A lone tryptophan sits in the long C-terminal helix of this bacterial HypC/HybG/HupF family hydrogenase formation chaperone, among greasy side chains bordered by charged ones. A 94-residue minibinder is modelled against that surface. The structures are computed, and whether a swap raises or lowers binding is a prediction that no measurement has confirmed.

The target: MCLAIPMKVIRINGREAVAEVGGVEYRANLTILPDVKVGDYIIVHAGFAIEKLDETAALETLQIWQDIADFDREKQQRKRD

The starting binder: SSDDELDFLVYAAIQLAQNLILYGEMPSPEGLKLLRLAKRLINAYRAGDKEASRRTIREIASILRRHPDELREIAKGNPELSFYFRTFYRFFFQ

The predicted pose of the binder on its target:
Amino acid sequence: MCLAIPMKVIRINGREAVAEVGGVEYRANLTILPDVKVGDYIIVHAGFAIEKLDETAALETLQIWQDIADFDREKQQRKRD
Amino acid sequence: SSDDELDFLVYAAIQLAQNLILYGEMPSPEGLKLLRLAKRLINAYRAGDKEASRRTIREIASILRRHPDELREIAKGNPELSFYFRTFYRFFFQ
């Protein structure tokens, strides 16, 4: 299974979750992970929630993605300077 | 020069790792390890630690070499990523 960007579950409706990252909402089928709750962090693949992350691991992962984005931005700034 | 080479390899490693994590089918523990290595590479490069940077690039390459067809497919249609893949491949994959 692939680690992607963790998303926070904001709503659950039966077997479907709505999760959010960076202000964007995604729907995820919970058939594989039926015990997911609002506030949990999940990995979504092919429209399915496939893994639940604890909050600490999820936040670490999100921070690394931010560090990569900052690095790319800093490279662009150096080109302009 | 060797400084231009290092700069290229740093950006290539980060771009290839980033795209494999986002669009590949690698296991979650391997993907997390690769993500952590990318952070380590950024830190070493910013610190000017060329030996730590090269060492970290080799660790990233050891993971990327297990996914050559996947990387090629992900890079298809993206000229910059294809250039990173082909050049990085010559250095580390043959």

The binder's first two helices cover the target's W65, I64, I68 and F71, and the loop between them meets the target's N-terminus. Along one edge, binder R36, K39 and R46 form salt bridges with target E60, D67 and E74. Every swap below is in the binder, and each candidate is compared with the baseline, the best design so far.

## Along helix 2

What does G31Y/I42V/R46K do? It is predicted to impair binding severely. K46 keeps the salt bridge to target E74, but the shorter V42 touches only F71, where isoleucine also reached I68. Y31 meets target A4, while binder L22 and L32 lose their contacts with target I5 and L3. The new ring may be crowding that end of the site.

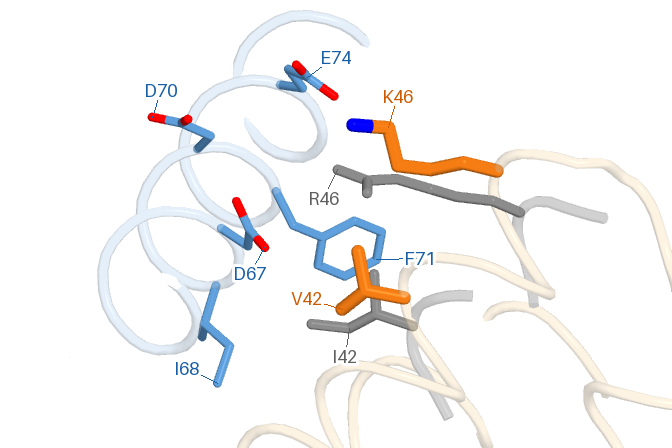
R46K and I42V near target I68, F71 and E74, with old side chains gray, new ones orange and target residues blue. Throughout, dashed lines are the polar contacts of just the one model drawn; the text goes by what most predictions agree on, which may be fewer bonds.

## Arginines and a tyrosine

How does R36L/Y45N/R46M fare? Predicted binding is sharply reduced, and the complex cannot be modelled reliably. Leucine and methionine have no charge to offer target E60 and E74, and asparagine lacks the ring that lay against F71. Any of these losses could matter.

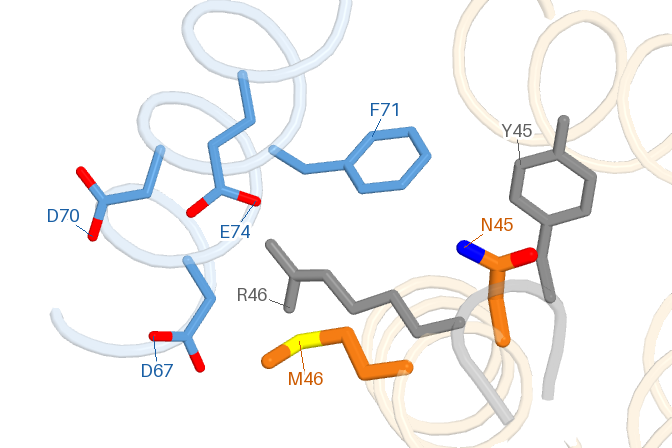
R46M and Y45N beside target D67, F71 and E74.

## Around the tryptophan

What about L22A/E25K/L35Y? The predicted effect is strongly negative, with no trustworthy placement of the binder. Both leucines touched target W65, and E25 hydrogen-bonded to target H45. Alanine probably leaves a gap, while tyrosine may be too bulky for the space beside target T61 and I64.

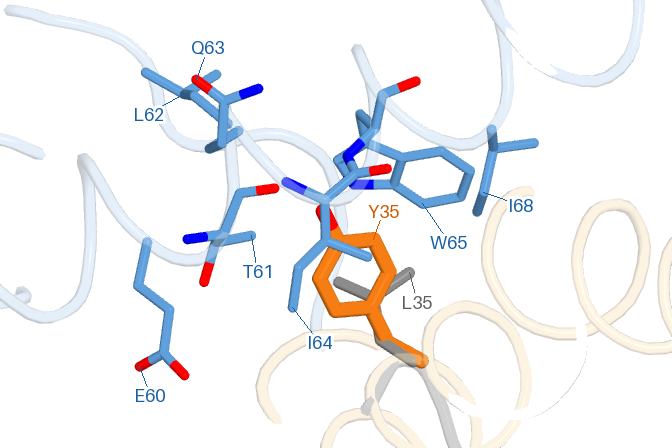
L35Y, laid onto the earlier design's pose, among target T61, I64 and W65.

## Helix 1 and the loop

Does I14V/Q18K/M26A make a difference? Predicted binding is essentially unchanged. V14 still touches target F71, and K18 stays against W65 while adding a salt bridge to D72. However, A26 loses the backbone hydrogen bond to target C2, and binder S28 loses its bond to E51. Gains and losses may cancel, and the starting design remains the baseline.

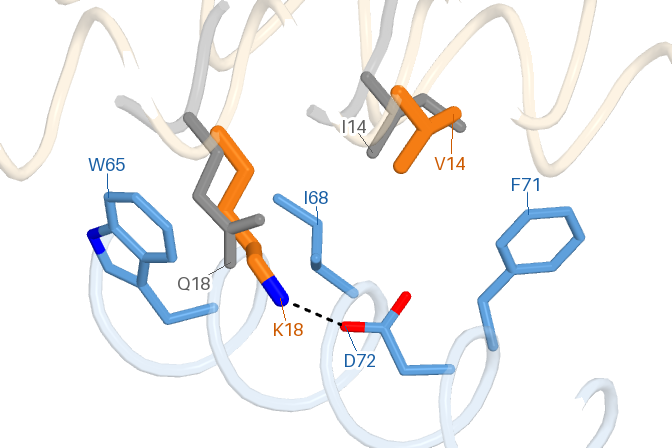
Q18K and I14V with target W65, F71 and D72.

## Glutamine, serine and isoleucine

What happens with Q18A/S28N/I42F? This candidate is far inferior by the score, and its position on the target is uncertain. Alanine offers little to cover target W65, asparagine may not reproduce serine's hydrogen bond to E51, and a rigid phenylalanine may fit poorly against I68 and F71.

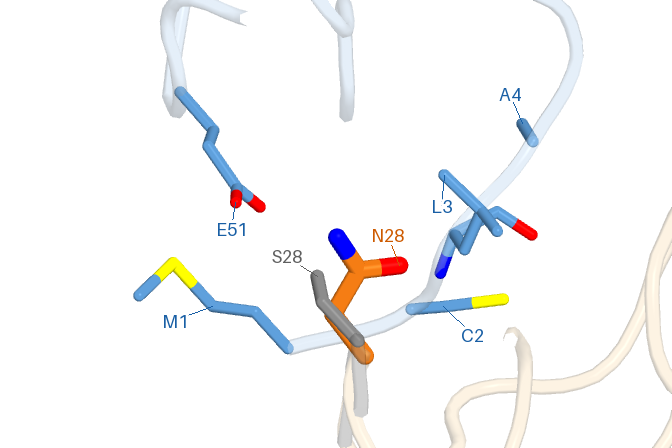
S28N, laid onto the earlier design's pose, near target M1 and E51.

## Three hydroxyl groups

Where does Y11E/S28V/Y45F lead? Predicted binding is improved. E11 gives up tyrosine's contact with target F71 but stays against K75 and forms a salt bridge with K79, a sensible match for this basic stretch. V28 trades hydrogen bonds to target M1 and E51 for packing against I43 and E51. F45 still meets F71, so that contact needs no hydroxyl.

Binder E80 also pairs with target K79, while binder L32 and L35 lose touch with L3 and T61. No single swap can be credited, and all three enter the new baseline.

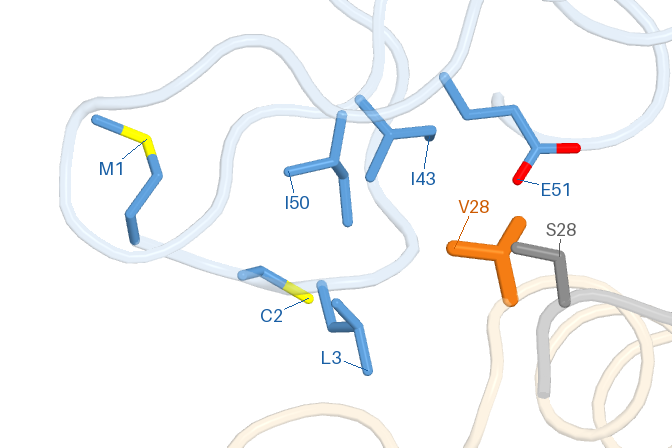
S28V beside target M1, I43 and E51.

## Three polar positions

How does Q18F/R36K/E80V compare? It is predicted to impair binding greatly, and no dependable complex emerges. In the baseline, Q18 both touches target W65 and hydrogen-bonds to D72, and phenylalanine cannot make that bond. Valine cannot replace E80's salt bridge to target K79, and lysine may reach E60 less well than arginine.

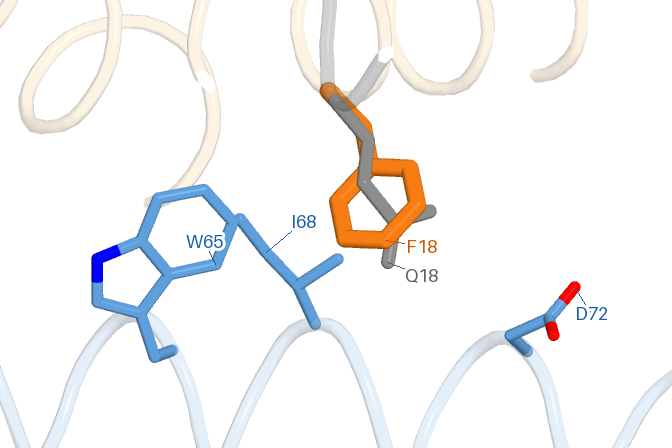
Q18F near target W65, I68 and D72.

## A proline in helix 1

What comes of E11P/V28I/R36F? The predicted effect is negative. P11 touches target F71 and K75 but loses the salt bridge to K79, and proline tends to strain a helix. I28 keeps target I43 and exchanges E51 for I50. F36 finds no lasting partner in place of E60, and binder Q18 loses its bond to D72, so lost polar contacts are a plausible cause.

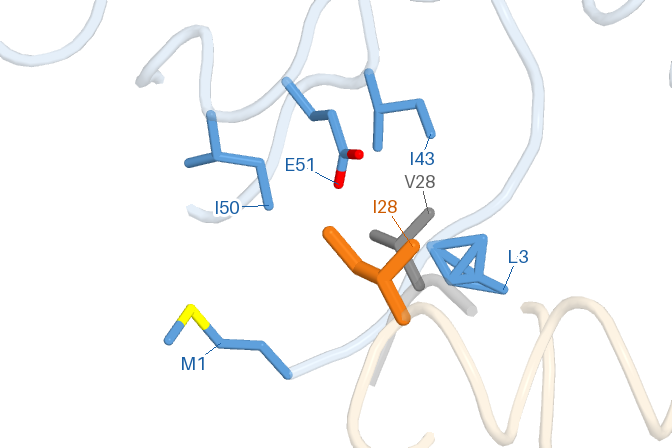
V28I among target I43, I50 and E51.

## Hydrophobic swaps on helix 1

What is the effect of D7L/Q18I/I21M? Predicted binding is reduced. L7 rests against target R78 instead of pairing with K75. I18 covers target W65 and I68 but cannot hydrogen-bond to D72, and M21 leaves W65 to graze C2 and L3. Binder E11 and E80 pick up salt bridges to R78 and K75, though E11 loses K79, and this reshuffling apparently does not compensate.

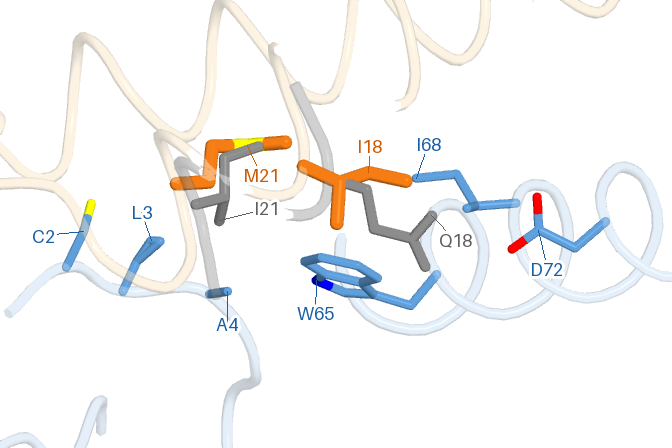
I21M and Q18I with target C2, L3, W65 and D72.

## Facing an aspartate

Does Q15A/Q18K/E25D move the prediction? Predicted binding stays about level, and the baseline stands. A15 loses glutamine's hydrogen bond to target D72, but K18 forms a salt bridge there while lying against W65 and I68. D25 keeps the bond to target H45, and binder E11 loses K79. Lysine seems acceptable at 18, perhaps because it too combines a carbon stem with a polar tip.

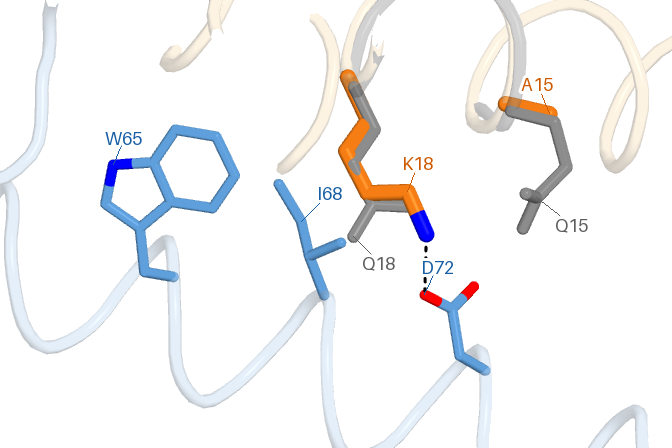
Q18K and Q15A near target W65, I68 and D72.

## Changing the charges

How about Q15E/R36A/K39L? The predicted effect is heavily negative. E15 puts a negative charge close to target D72, where glutamine made a hydrogen bond. A36 no longer reaches E60, and L39 keeps lysine's packing against target I64 and D67 without the salt bridge. All three swaps plausibly worsen the match to an acidic surface.

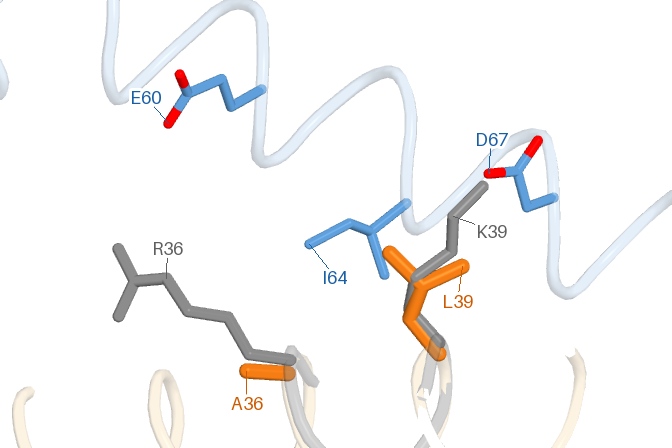
K39L and R36A beside target E60, I64 and D67.

## Swaps in three helices

What changes with I14V/L32I/S53M? Predicted binding is about the same, so nothing is carried forward. V14 preserves the contact with target F71. I32 touches target L53 instead of T61, which binder L35 now picks up. Position 53 of the binder makes no consistent contact as either serine or methionine.

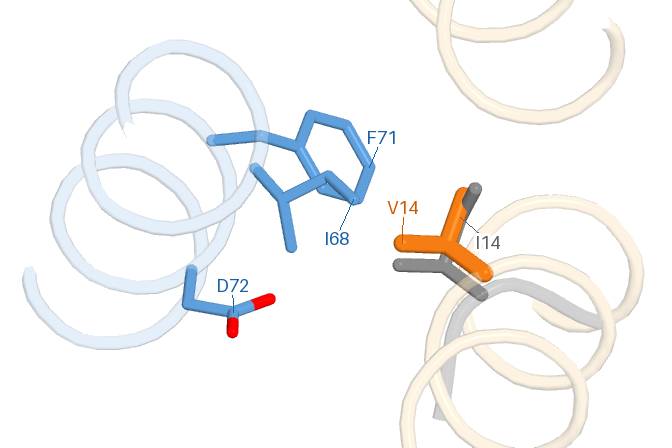
I14V next to target I68 and F71.

## Three salt bridges

How does the binder respond to D7Q/K39V/R46H? Predicted binding is drastically reduced, and the model cannot place the binder with confidence. The original residues paired with target K75, D67 and E74, respectively. Glutamine and valine are neutral, and histidine mostly so, which suggests that too much charge pairing is removed at once.

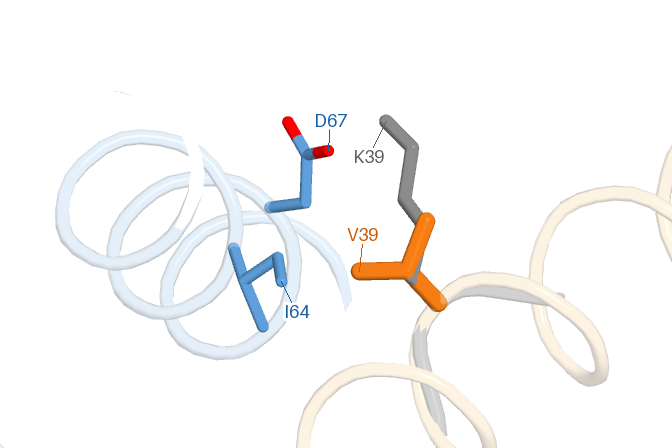
K39V near target I64 and D67.

## Two rings and an isoleucine

What does L22F/R36I/K39Y bring? It is much inferior by the score, again without a reliable complex. Phenylalanine may crowd the space that L22 fills against target C2 and W65. Neither isoleucine nor tyrosine can supply the positive charge that met target E60 and D67.

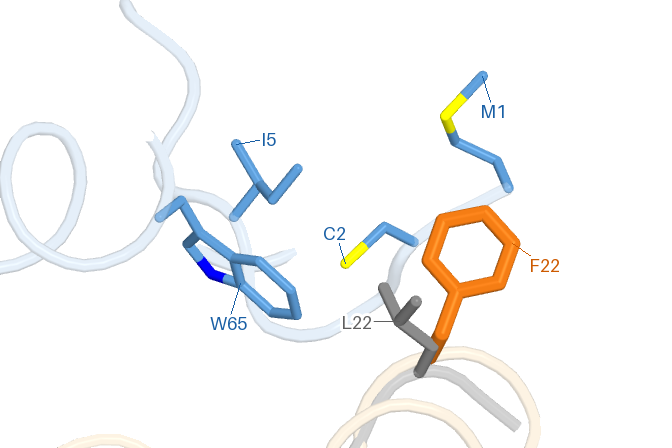
L22F among target M1, C2 and W65.

## Serine, methionine and lysine

Where does E11S/L35M/R36K land? It is predicted to impair binding. S11 hydrogen-bonds to target K75 but gives up the salt bridge to K79. M35 keeps target I64 and W65 and adds T61, yet binder Q18 loses its bond to D72. K36 only brushes target E60 and I64, hinting that arginine's reach or forked tip matters as well as its charge.

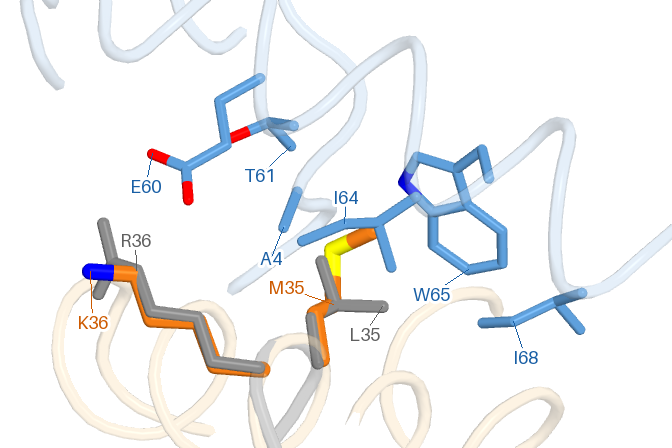
L35M and R36K with target E60, T61, I64 and W65.

## Around the phenylalanine

And V10T/I42M/R46Y? The predicted effect is positive. T10 has only a glancing contact with target F71, which valine packed against. The flexible M42 keeps I68 and F71 and extends to D67. Y46 replaces the salt bridge to target E74 with a hydrogen bond and lays its ring against F71 and E74.

Broader packing may explain the gain. Tyrosine offers both a ring and a polar tip, whereas lysine, methionine and histidine at 46 all appeared in much poorer candidates. The swaps are not separated, though, and all three join the baseline.

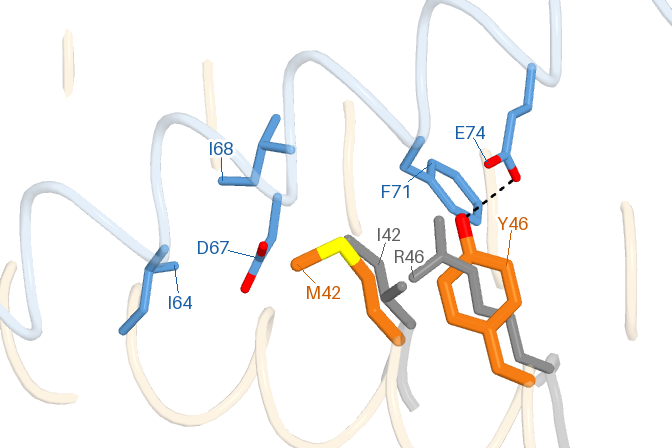
I42M and R46Y against target D67, I68, F71 and E74.

## Valine, alanine and serine

How does I14V/M26A/G31S turn out? Predicted binding is reduced. V14 still meets target F71, A26 loses the backbone hydrogen bond to M1, and S31 only skims A4. I14V and M26A appeared together earlier with no net change, so G31S or the different context may be responsible. The contacts do not settle it.

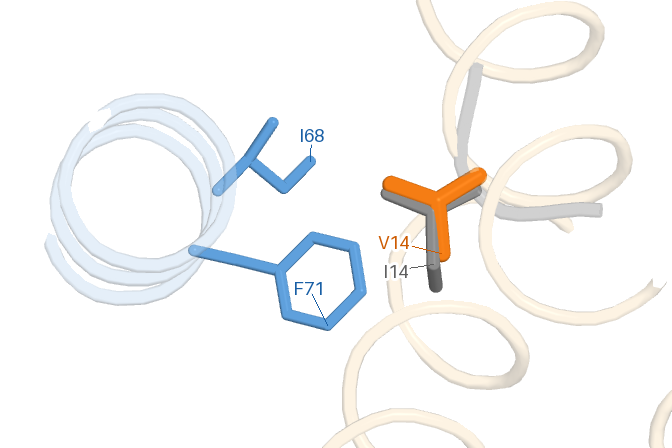
I14V beside target I68 and F71.

## Tryptophans in the loop

What follows from G24W/M26W/L35I? The predicted effect is large and negative. The new tryptophans make only faint contact with target M1 and C2, and the backbone hydrogen bond from position 26 disappears. I35 keeps target I64 and W65 but trades T61 for I68. Losing a flexible glycine and adding bulky rings may distort the loop.

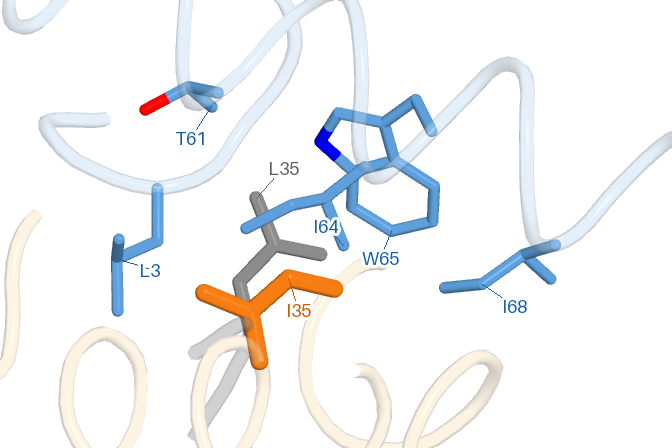
L35I among target T61, I64, W65 and I68.

## Amides and a branched chain

What results from Q15N/L22I/M26Q? This candidate is inferior by the score. The shorter N15 seems unable to reach far enough to keep the hydrogen bond to target D72. I22 retains W65 and adds M1, but Q26 loses the backbone bond to target M1 and only grazes C2.

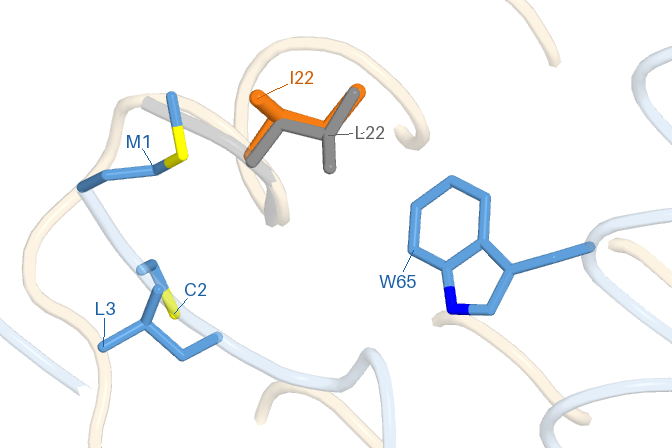
L22I near target M1, C2 and W65.

## What the target wants

The best design combines Y11E/S28V/Y45F with V10T/I42M/R46Y. Its predicted binding is greatly improved over the start, and its interface is modelled with confidence.

The final binder: SSDDELDFLTEAAIQLAQNLILYGEMPVPEGLKLLRLAKRLMNAFYAGDKEASRRTIREIASILRRHPDELREIAKGNPELSFYFRTFYRFFFQ

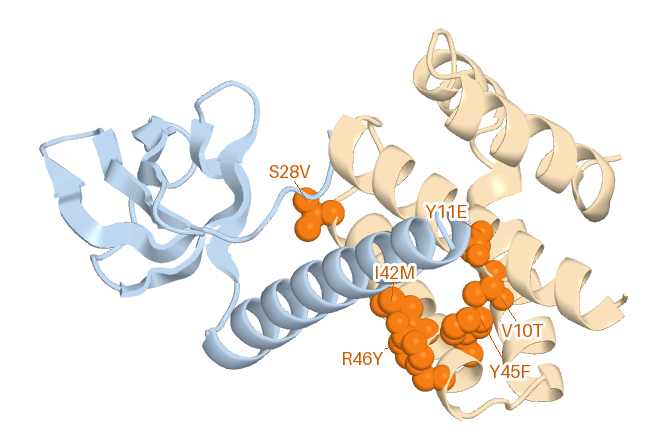
The whole final complex, with the target pale blue, the binder pale orange and side chains that differ from the start as orange spheres.

Because swaps came in groups, the lessons for individual positions are inferences. The predictions favor a hydrophobic center, with binder I21, L22 and L35 around target W65, and I14, M42, F45 and Y46 around F71. Valine appears tolerable at 14, while every candidate replacing L22 or L35 does worse.

Around that center, they favor polar groups matched to the target. Binder R36 and K39 pair with E60 and D67, and Y46 hydrogen-bonds to E74. Q15 and Q18 bond to D72, with lysine a reasonable alternative at 18. Acidic E11 and E80 face the target's K75, R78 and K79. At the other end, V28 rests against target E51, and the backbone of binder E25 and M26 bonds to M1.

The predictions argue against replacing R36, even with lysine, removing the charge at 39, or putting an acid beside target D72. They also disfavor a purely hydrophobic side chain at 18 and bulky rings in the loop or at 22, 31 and 35.